The target is a nuclear transport factor 2 family protein from Pseudomonadota. Its binding site lies mostly on β-strands, where nonpolar side chains are flanked by charged and polar ones.

Target sequence: PVFLATAVVIAGDGSVITGRDAILAAFASQFADPGFGGYVRTPERIEVDAAGDRAAEQGRGTAGWKDAPSEWGPYLAVWRRVTGQWMIESETFVTLS

Starting design, a 72-residue minibinder: MTKEEKAKKVLELLKKFLENTGIEILKSKVRINDDGNAVIELHFKDKDKMIEEVLKANLKENKIELKIIYEQ

The predicted pose of the binder on its target:
């Protein structure tokens, strides 16, 4: 996914990651962990606003770990369409445990 | 973690998430209903069907009821 320059991601522990560069750095750090097997988003509901330039998404994300059970968590995202490209404006990962 | 404590944690995440999207939340609270289930109440200034639909679906997966109240 592509993030707006001003995008915000809220991690499941409540920490807030502001800005595209910080978000990409956080993801890069996670993928560098040798135990991490990847993260998969499964969208379950997508709603587009009447103007067609914003969308909300709800789904479930799983993190694959080589030596541990997959982490389960619903997520929410709001997207904006900018010059024909959908970009994430805000995303939160809601962890149930 | 109790159902109420979990719902309060979820509410704090939702507030931060929604704050960046231009949605005005006038007030919010967590309560436990007569069945013992957690309920998140959100008071929105304006109707936003897009957000309402995805919030309901997400909270249902967390076994949290959502009640949205629109202030005129």
């Amino acid at each position: 996914p592509v993030f707006l320059a001003t995008a915000v991601v809220i991690a499941g522990d409540g920490s807030v990651i502001t800005g595209r560069d910080a978000i990409l750095a956080a993801f890069a750090s996670q993928f560098a962990d040798p135990g991490f097997g990847g993260y998969v988003r499964t969208p379950e509901r997508i709603e587009v606003d009447a103007a067609g330039d914003r969308a909300a998404e709800q789904g479930r994300g799983t993190a694959g770990w080589k030596d541990a059970p997959s982490e389960w968590g619903p997520y929410l995202a709001v997207w904006r369409r900018v010059t024909g490209q959908w970009m994430i404006e805000s995303e939160t990962f809601v962890t149930l445990s | 973690m109790t159902k109420e404590e979990k719902a309060k944690k979820v509410l704090e995440l939702l507030k931060k998430f929604l704050e960046n999207t231009g949605i005005e939340i006038l007030k919010s609270k967590v309560r436990i209903n007569d069945d013992g289930n957690a309920v998140i109440e959100l008071h929105f200034k304006d109707k936003d069907k897009m957000i309402e639909e995805v919030l309901k679906a997400n909270l249902k997966e967390n076994k949290i009821e959502l009640k949205i109240i629109y202030e005129q």

All structures and binding effects here come from computation rather than experiment.

At the start, the binder's helix 1 lays F17 against target L76, A77, V78 and S90 to T92. Helix 2 sets V54 against target A56 to Q58, and the following loop reaches target R60 and L96. Each mutant carries one or more swaps in the binder and is compared with the parent, the best design so far.

N62L scores above the starting design. The loop asparagine rested against target L96, whereas leucine settles on target P74 and V94. Both are nonpolar, so they probably suit a hydrocarbon side chain better than an amide. This mutant becomes the parent.

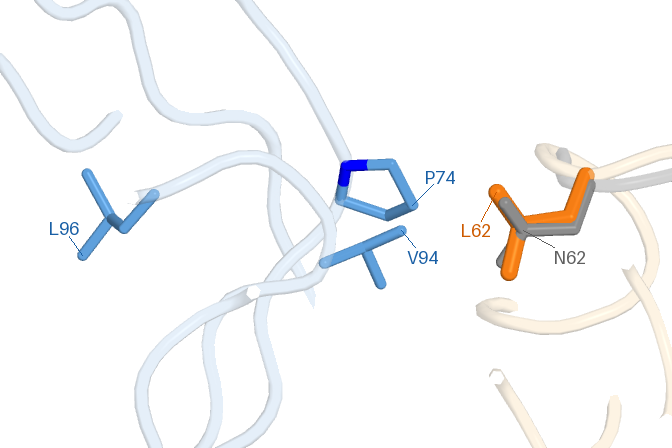
N62L near target P74, V94 and L96, with the old side chain gray, the new one orange and target residues blue. Dashes in these pictures mark polar contacts in a single prediction; the text counts only contacts that most of the models share.

D48N is predicted to be tolerated, with no gain. The loop aspartate formed a salt bridge with target R54, and the neutral amide finds no lasting partner. The bridge seems to add little, as is common when water competes for the charges. The parent keeps D48.

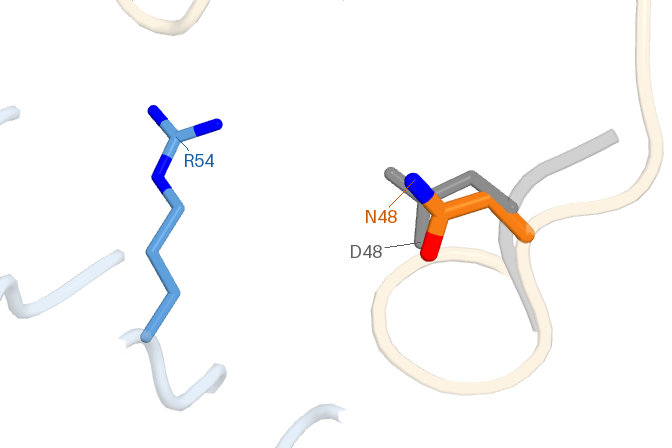
D48N beside target R54.

V54Q is far inferior by the score. Valine in helix 2 packed against target A56, E57, Q58 and L76. Glutamine leaves L76, reaches target R45 and hydrogen-bonds to the backbone of A56 and Q58, while binder E53 loses its salt bridge to R45. The new bonds apparently cannot repay the disruption of a snug fit.

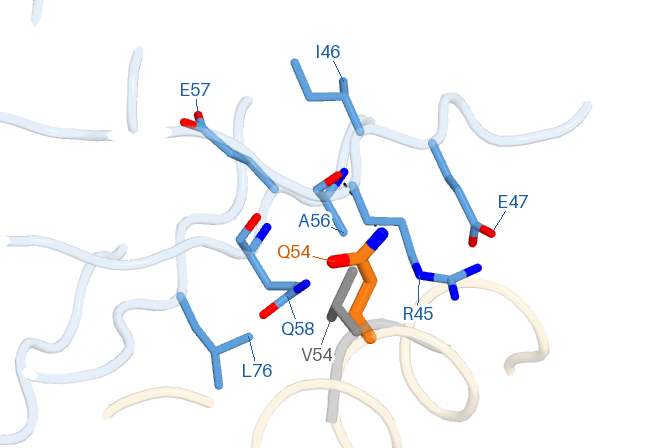
V54Q among target R45, A56, E57, Q58 and L76.

L62T scores below the parent. Threonine gives up leucine's hold on target P74 and V94 and lies against L96, as asparagine did. In this parent, the shorter, more polar side chain seems unable to cover the same nonpolar patch.

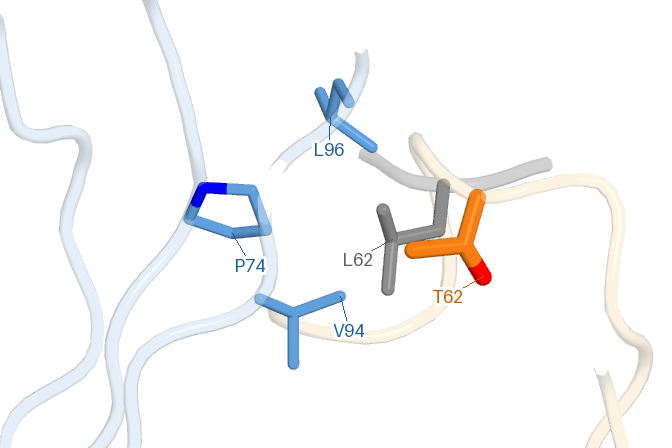
L62T with target P74, V94 and L96.

L13H+T21V is superior by the score. In helix 1, L13 touched only target V94. Histidine keeps that contact, adds target I10 and G12, and hydrogen-bonds to T92 and the backbone of F93. V21 retains threonine's backbone bond to target R54 and its packing on V78, and also meets E89. Either swap could supply the gain, and both pass into the new parent.

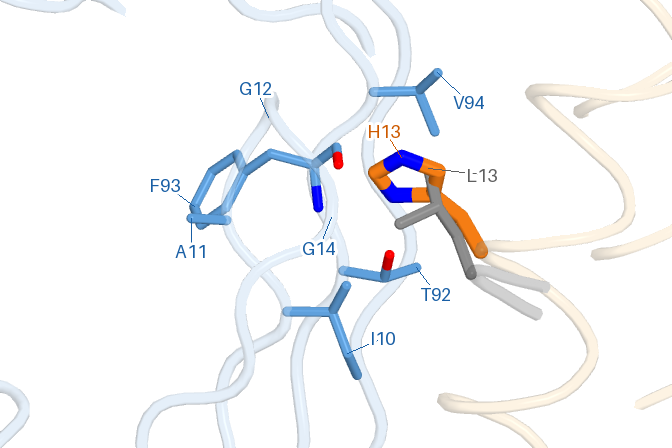
L13H among target I10, G12, T92, F93 and V94.

M50P scores level with the parent, so methionine stays. M50 in helix 2 spread across target E47, D49, R54, A55 and A56, while proline reaches only E47 and D49. The wider footprint appears to be worth little.

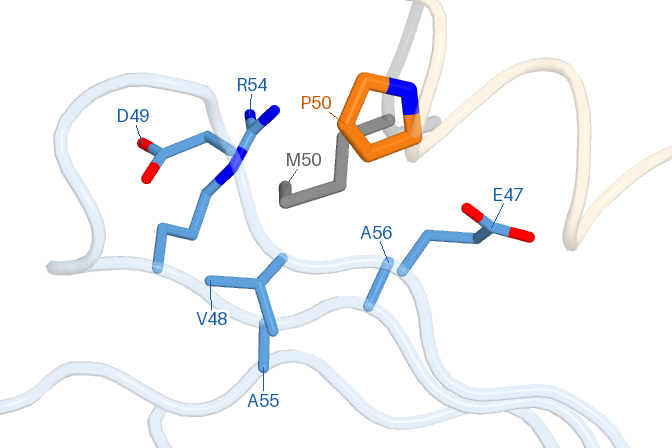
M50P against target E47, D49, R54, A55 and A56.

N58K+E61L is predicted to be severely damaging. K58 keeps asparagine's contact with target L76 and adds P74. L61 packs against target R60, ending the glutamate's close approach to the like-charged target E44. These contacts do not explain the drop. Placing lysine's charge against nonpolar residues may be costly, but neither swap is tested alone.

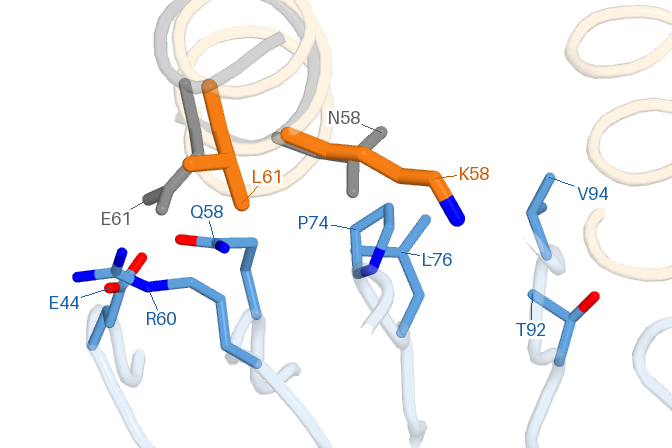
N58K+E61L near target E44, R60, P74 and L76.

N20S leaves the score essentially unchanged and is not kept. Like asparagine, serine in helix 1 touches target V8, and it also hydrogen-bonds to target S90. Such a bond may merely replace one to water.

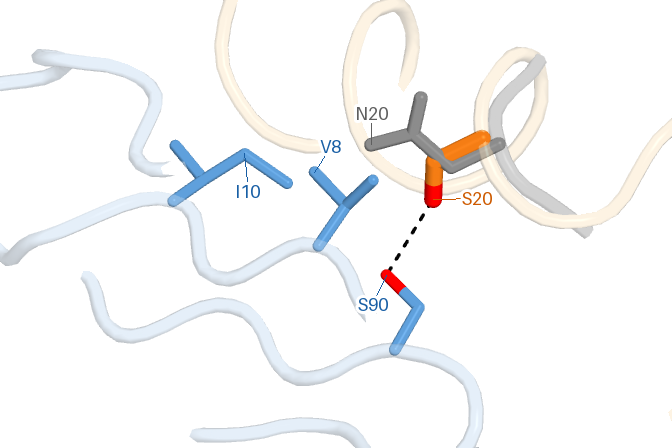
N20S beside target V8 and S90.

H13K is inferior by the score. Lysine still touches target I10 and T92 and bonds to the backbone of F93, but it loses histidine's hydrogen bond to T92 and its packing on G12 and V94. A flat ring that can both pack and hydrogen-bond seems to fit here better than a flexible, charged chain.

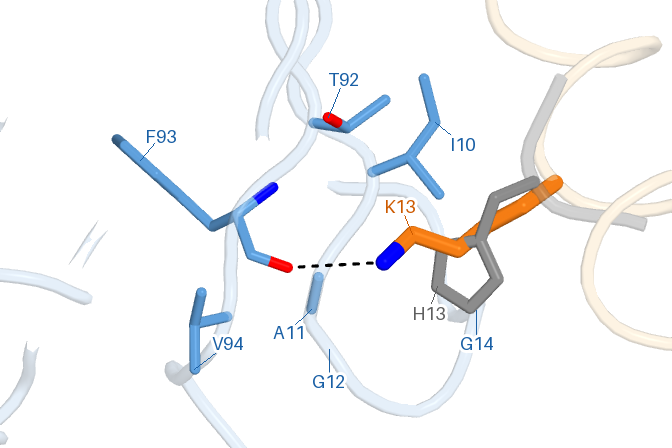
H13K among target I10, G12, T92, F93 and V94.

L62T, now made in the parent carrying H13 and V21, is predicted to be tolerated. Here leucine lies on target P74 and L96, and threonine preserves both contacts. That may be why a swap that hurt earlier is now neutral: its cost depends on how the loop sits. L62 stays.

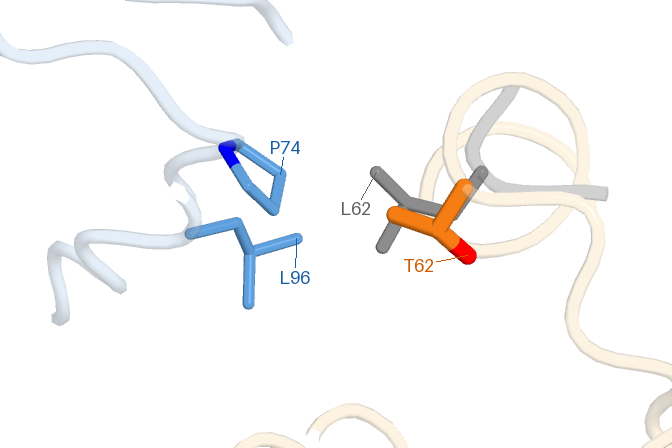
L62T with target P74 and L96.

L55H scores below the parent. The leucine in helix 2 only grazed target L76, and histidine makes no stable contact with the target. Elsewhere, binder F17 loses target A77, and binder V21 loses target R54 and V78. The harm may be indirect, with leucine helping to hold the helices in position.

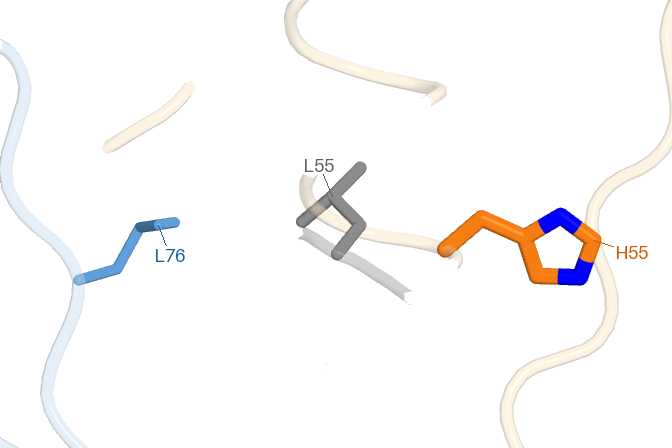
L55H near target L76.

With V21I the score hardly moves. Isoleucine repeats valine's packing on target V78 and E89 and its backbone bond to R54. The extra carbon finds no new partner, and the parent keeps valine.

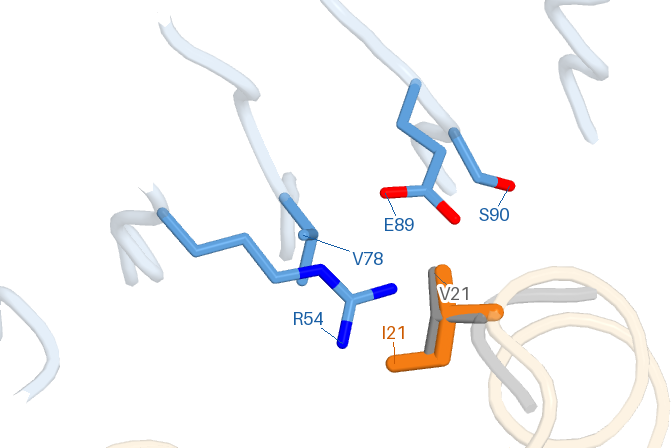
V21I next to target R54, V78 and E89.

E61I scores about the same as the parent and is set aside. Isoleucine removes the negative charge near target E44 and leans on target R60, to no net benefit. Since a nonpolar residue is acceptable here, K58 becomes the likelier, though unproven, cause of the N58K+E61L result.

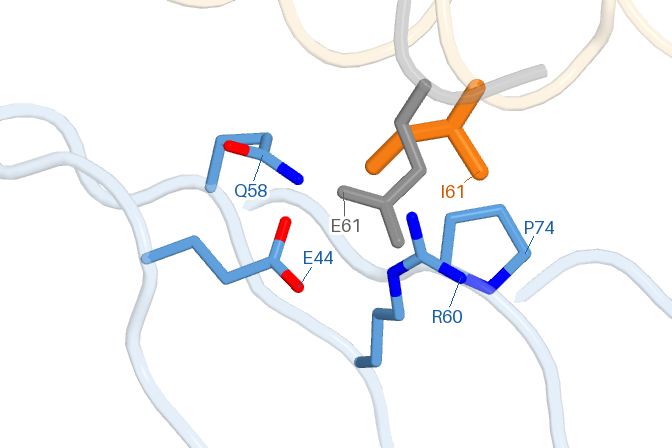
E61I near target E44 and R60.

V54F is predicted to be damaging. Phenylalanine keeps valine's contacts with target A56, E57, Q58 and L76 but loses E47, and the binder's neighboring E53 and A57 also lose packing. Together with V54Q, this suggests a space sized for a compact side chain, where greater bulk disturbs the fit whether or not it is polar.

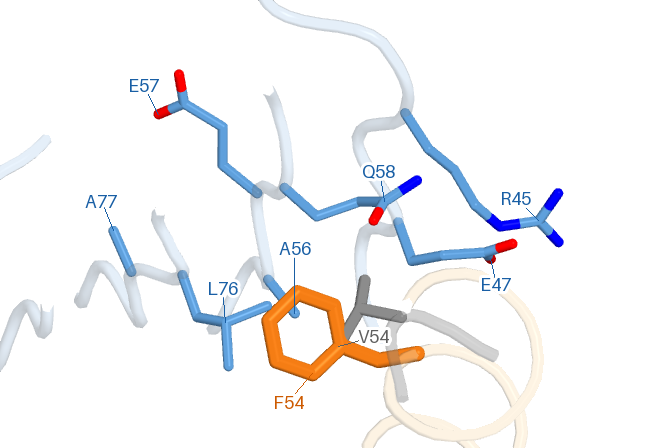
V54F among target E47, A56, E57, Q58 and L76.

K9R makes no real difference to the score, and lysine remains. K9 in helix 1 packed on target V94 and bonded to the backbone of T95, while arginine bonds to the backbone of target G12 instead. The exchange appears to be an even one.

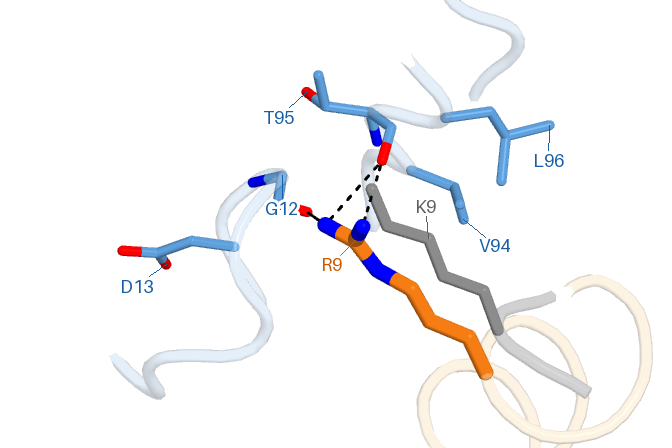
K9R near target G12, V94 and T95.

A57L scores above the parent. The loop alanine touched target R45 and Q58. Leucine keeps Q58 and extends to target L76, which binder V54 and N58 no longer touch. Binder M1, K6 and K9 also gain contacts at target L96 and G12. Leucine's cover of the nonpolar L76 plausibly helps, although the shifts elsewhere may contribute. This mutant becomes the parent.

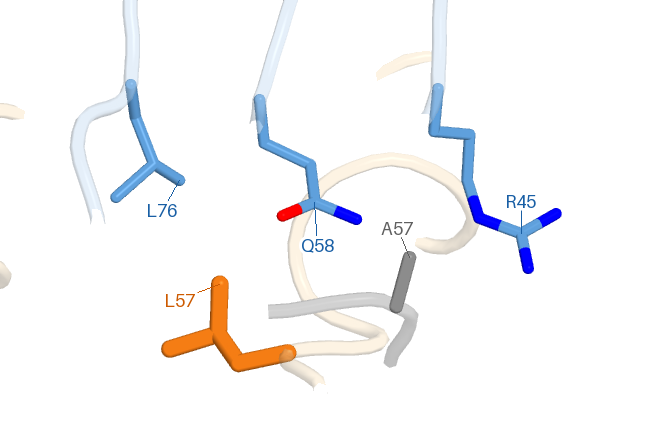
A57L with target R45, Q58 and L76.

M1Q+K56Y scores far below the parent. M1 rested on target L96. The loop residue K56 packed against target R45, despite their like charges, and its backbone bonded to target Q58. Neither replacement holds a steady contact with the target, and binder K6, K9 and V10 lose contacts too. The binder seems to loosen in separate places, but the cost cannot be assigned to either swap.

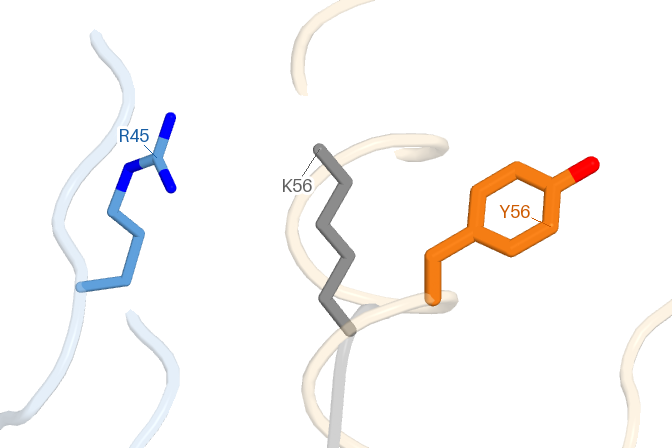
K56Y near target R45.

M50P, repeated in the parent carrying L57, is again predicted to be tolerated without benefit. Proline once more keeps target E47 and D49 and releases R54, A55 and A56, while binder D48 forms a salt bridge with target R54. Methionine stays, though its reach seems dispensable in both parents.

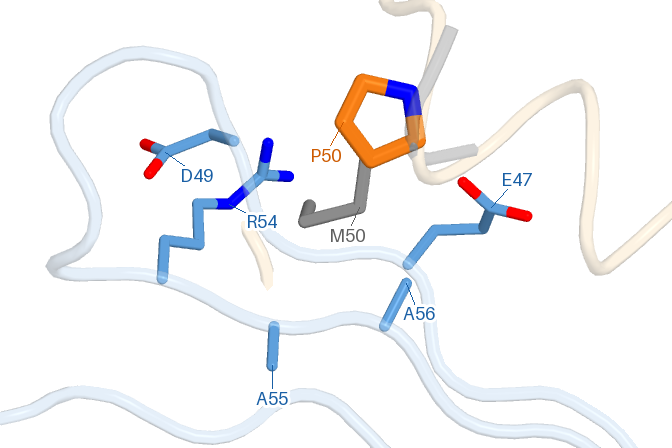
M50P against target E47, D49, R54, A55 and A56.

E61P scores on a par with the parent and is not adopted. In this parent the glutamate forms a salt bridge with target R60, whereas proline has no persistent contact. As with E61I, the charge at this loop position appears optional.

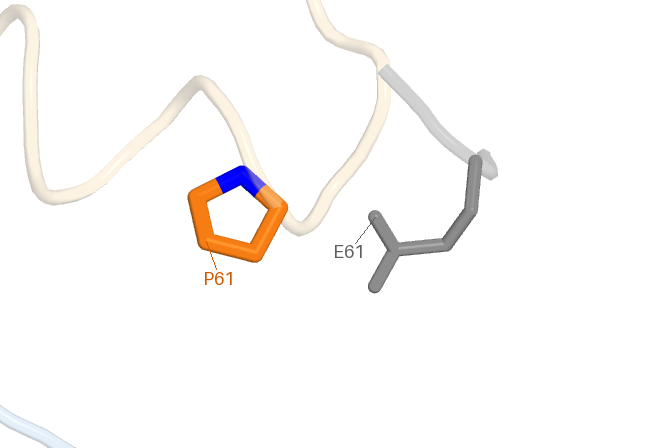
E61P with the old binder laid onto the new pose, and no target residue close enough to be drawn.

The best design overall carries L13H+T21V+A57L+N62L. It scores far above the starting design, and its interface is predicted with confidence.

Final sequence: MTKEEKAKKVLEHLKKFLENVGIEILKSKVRINDDGNAVIELHFKDKDKMIEEVLKLNLKELKIELKIIYEQ

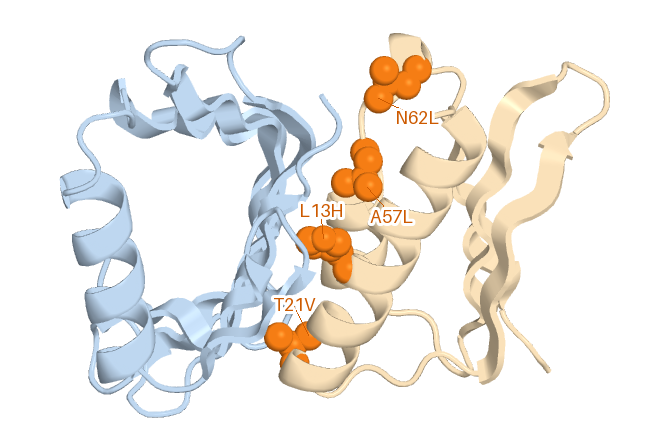
The final complex, with the target pale blue, the binder pale orange and the side chains that differ from the start as orange spheres.

For this target, the predictions favor nonpolar packing on the strands, with well-placed hydrogen bonds alongside. In helix 1, they favor histidine over lysine at binder position 13, where it packs on target I10 and V94 and bonds to T92 and F93. Valine or isoleucine serves at binder position 21, against target V78. Binder F17 covers a broad patch between them, though no mutant tests it.

In helix 2 and the following loop, the predictions favor a compact valine at binder position 54 over target A56 to Q58, and leucine at 55, probably as structural support. They also favor leucine at 57, reaching target L76, and at 62, which first gains target P74 and V94 and ends up against W72. Binder positions 9, 20, 48, 50 and 61 accept the single swaps tried, and the salt bridges to target R54 and R60 appear expendable.

The changes predicted to be worth avoiding are larger side chains at binder position 54, lysine at 13, histidine at 55, and the pairs N58K+E61L and M1Q+K56Y. Threonine at 62 is a risk whose predicted cost depends on the rest of the binder.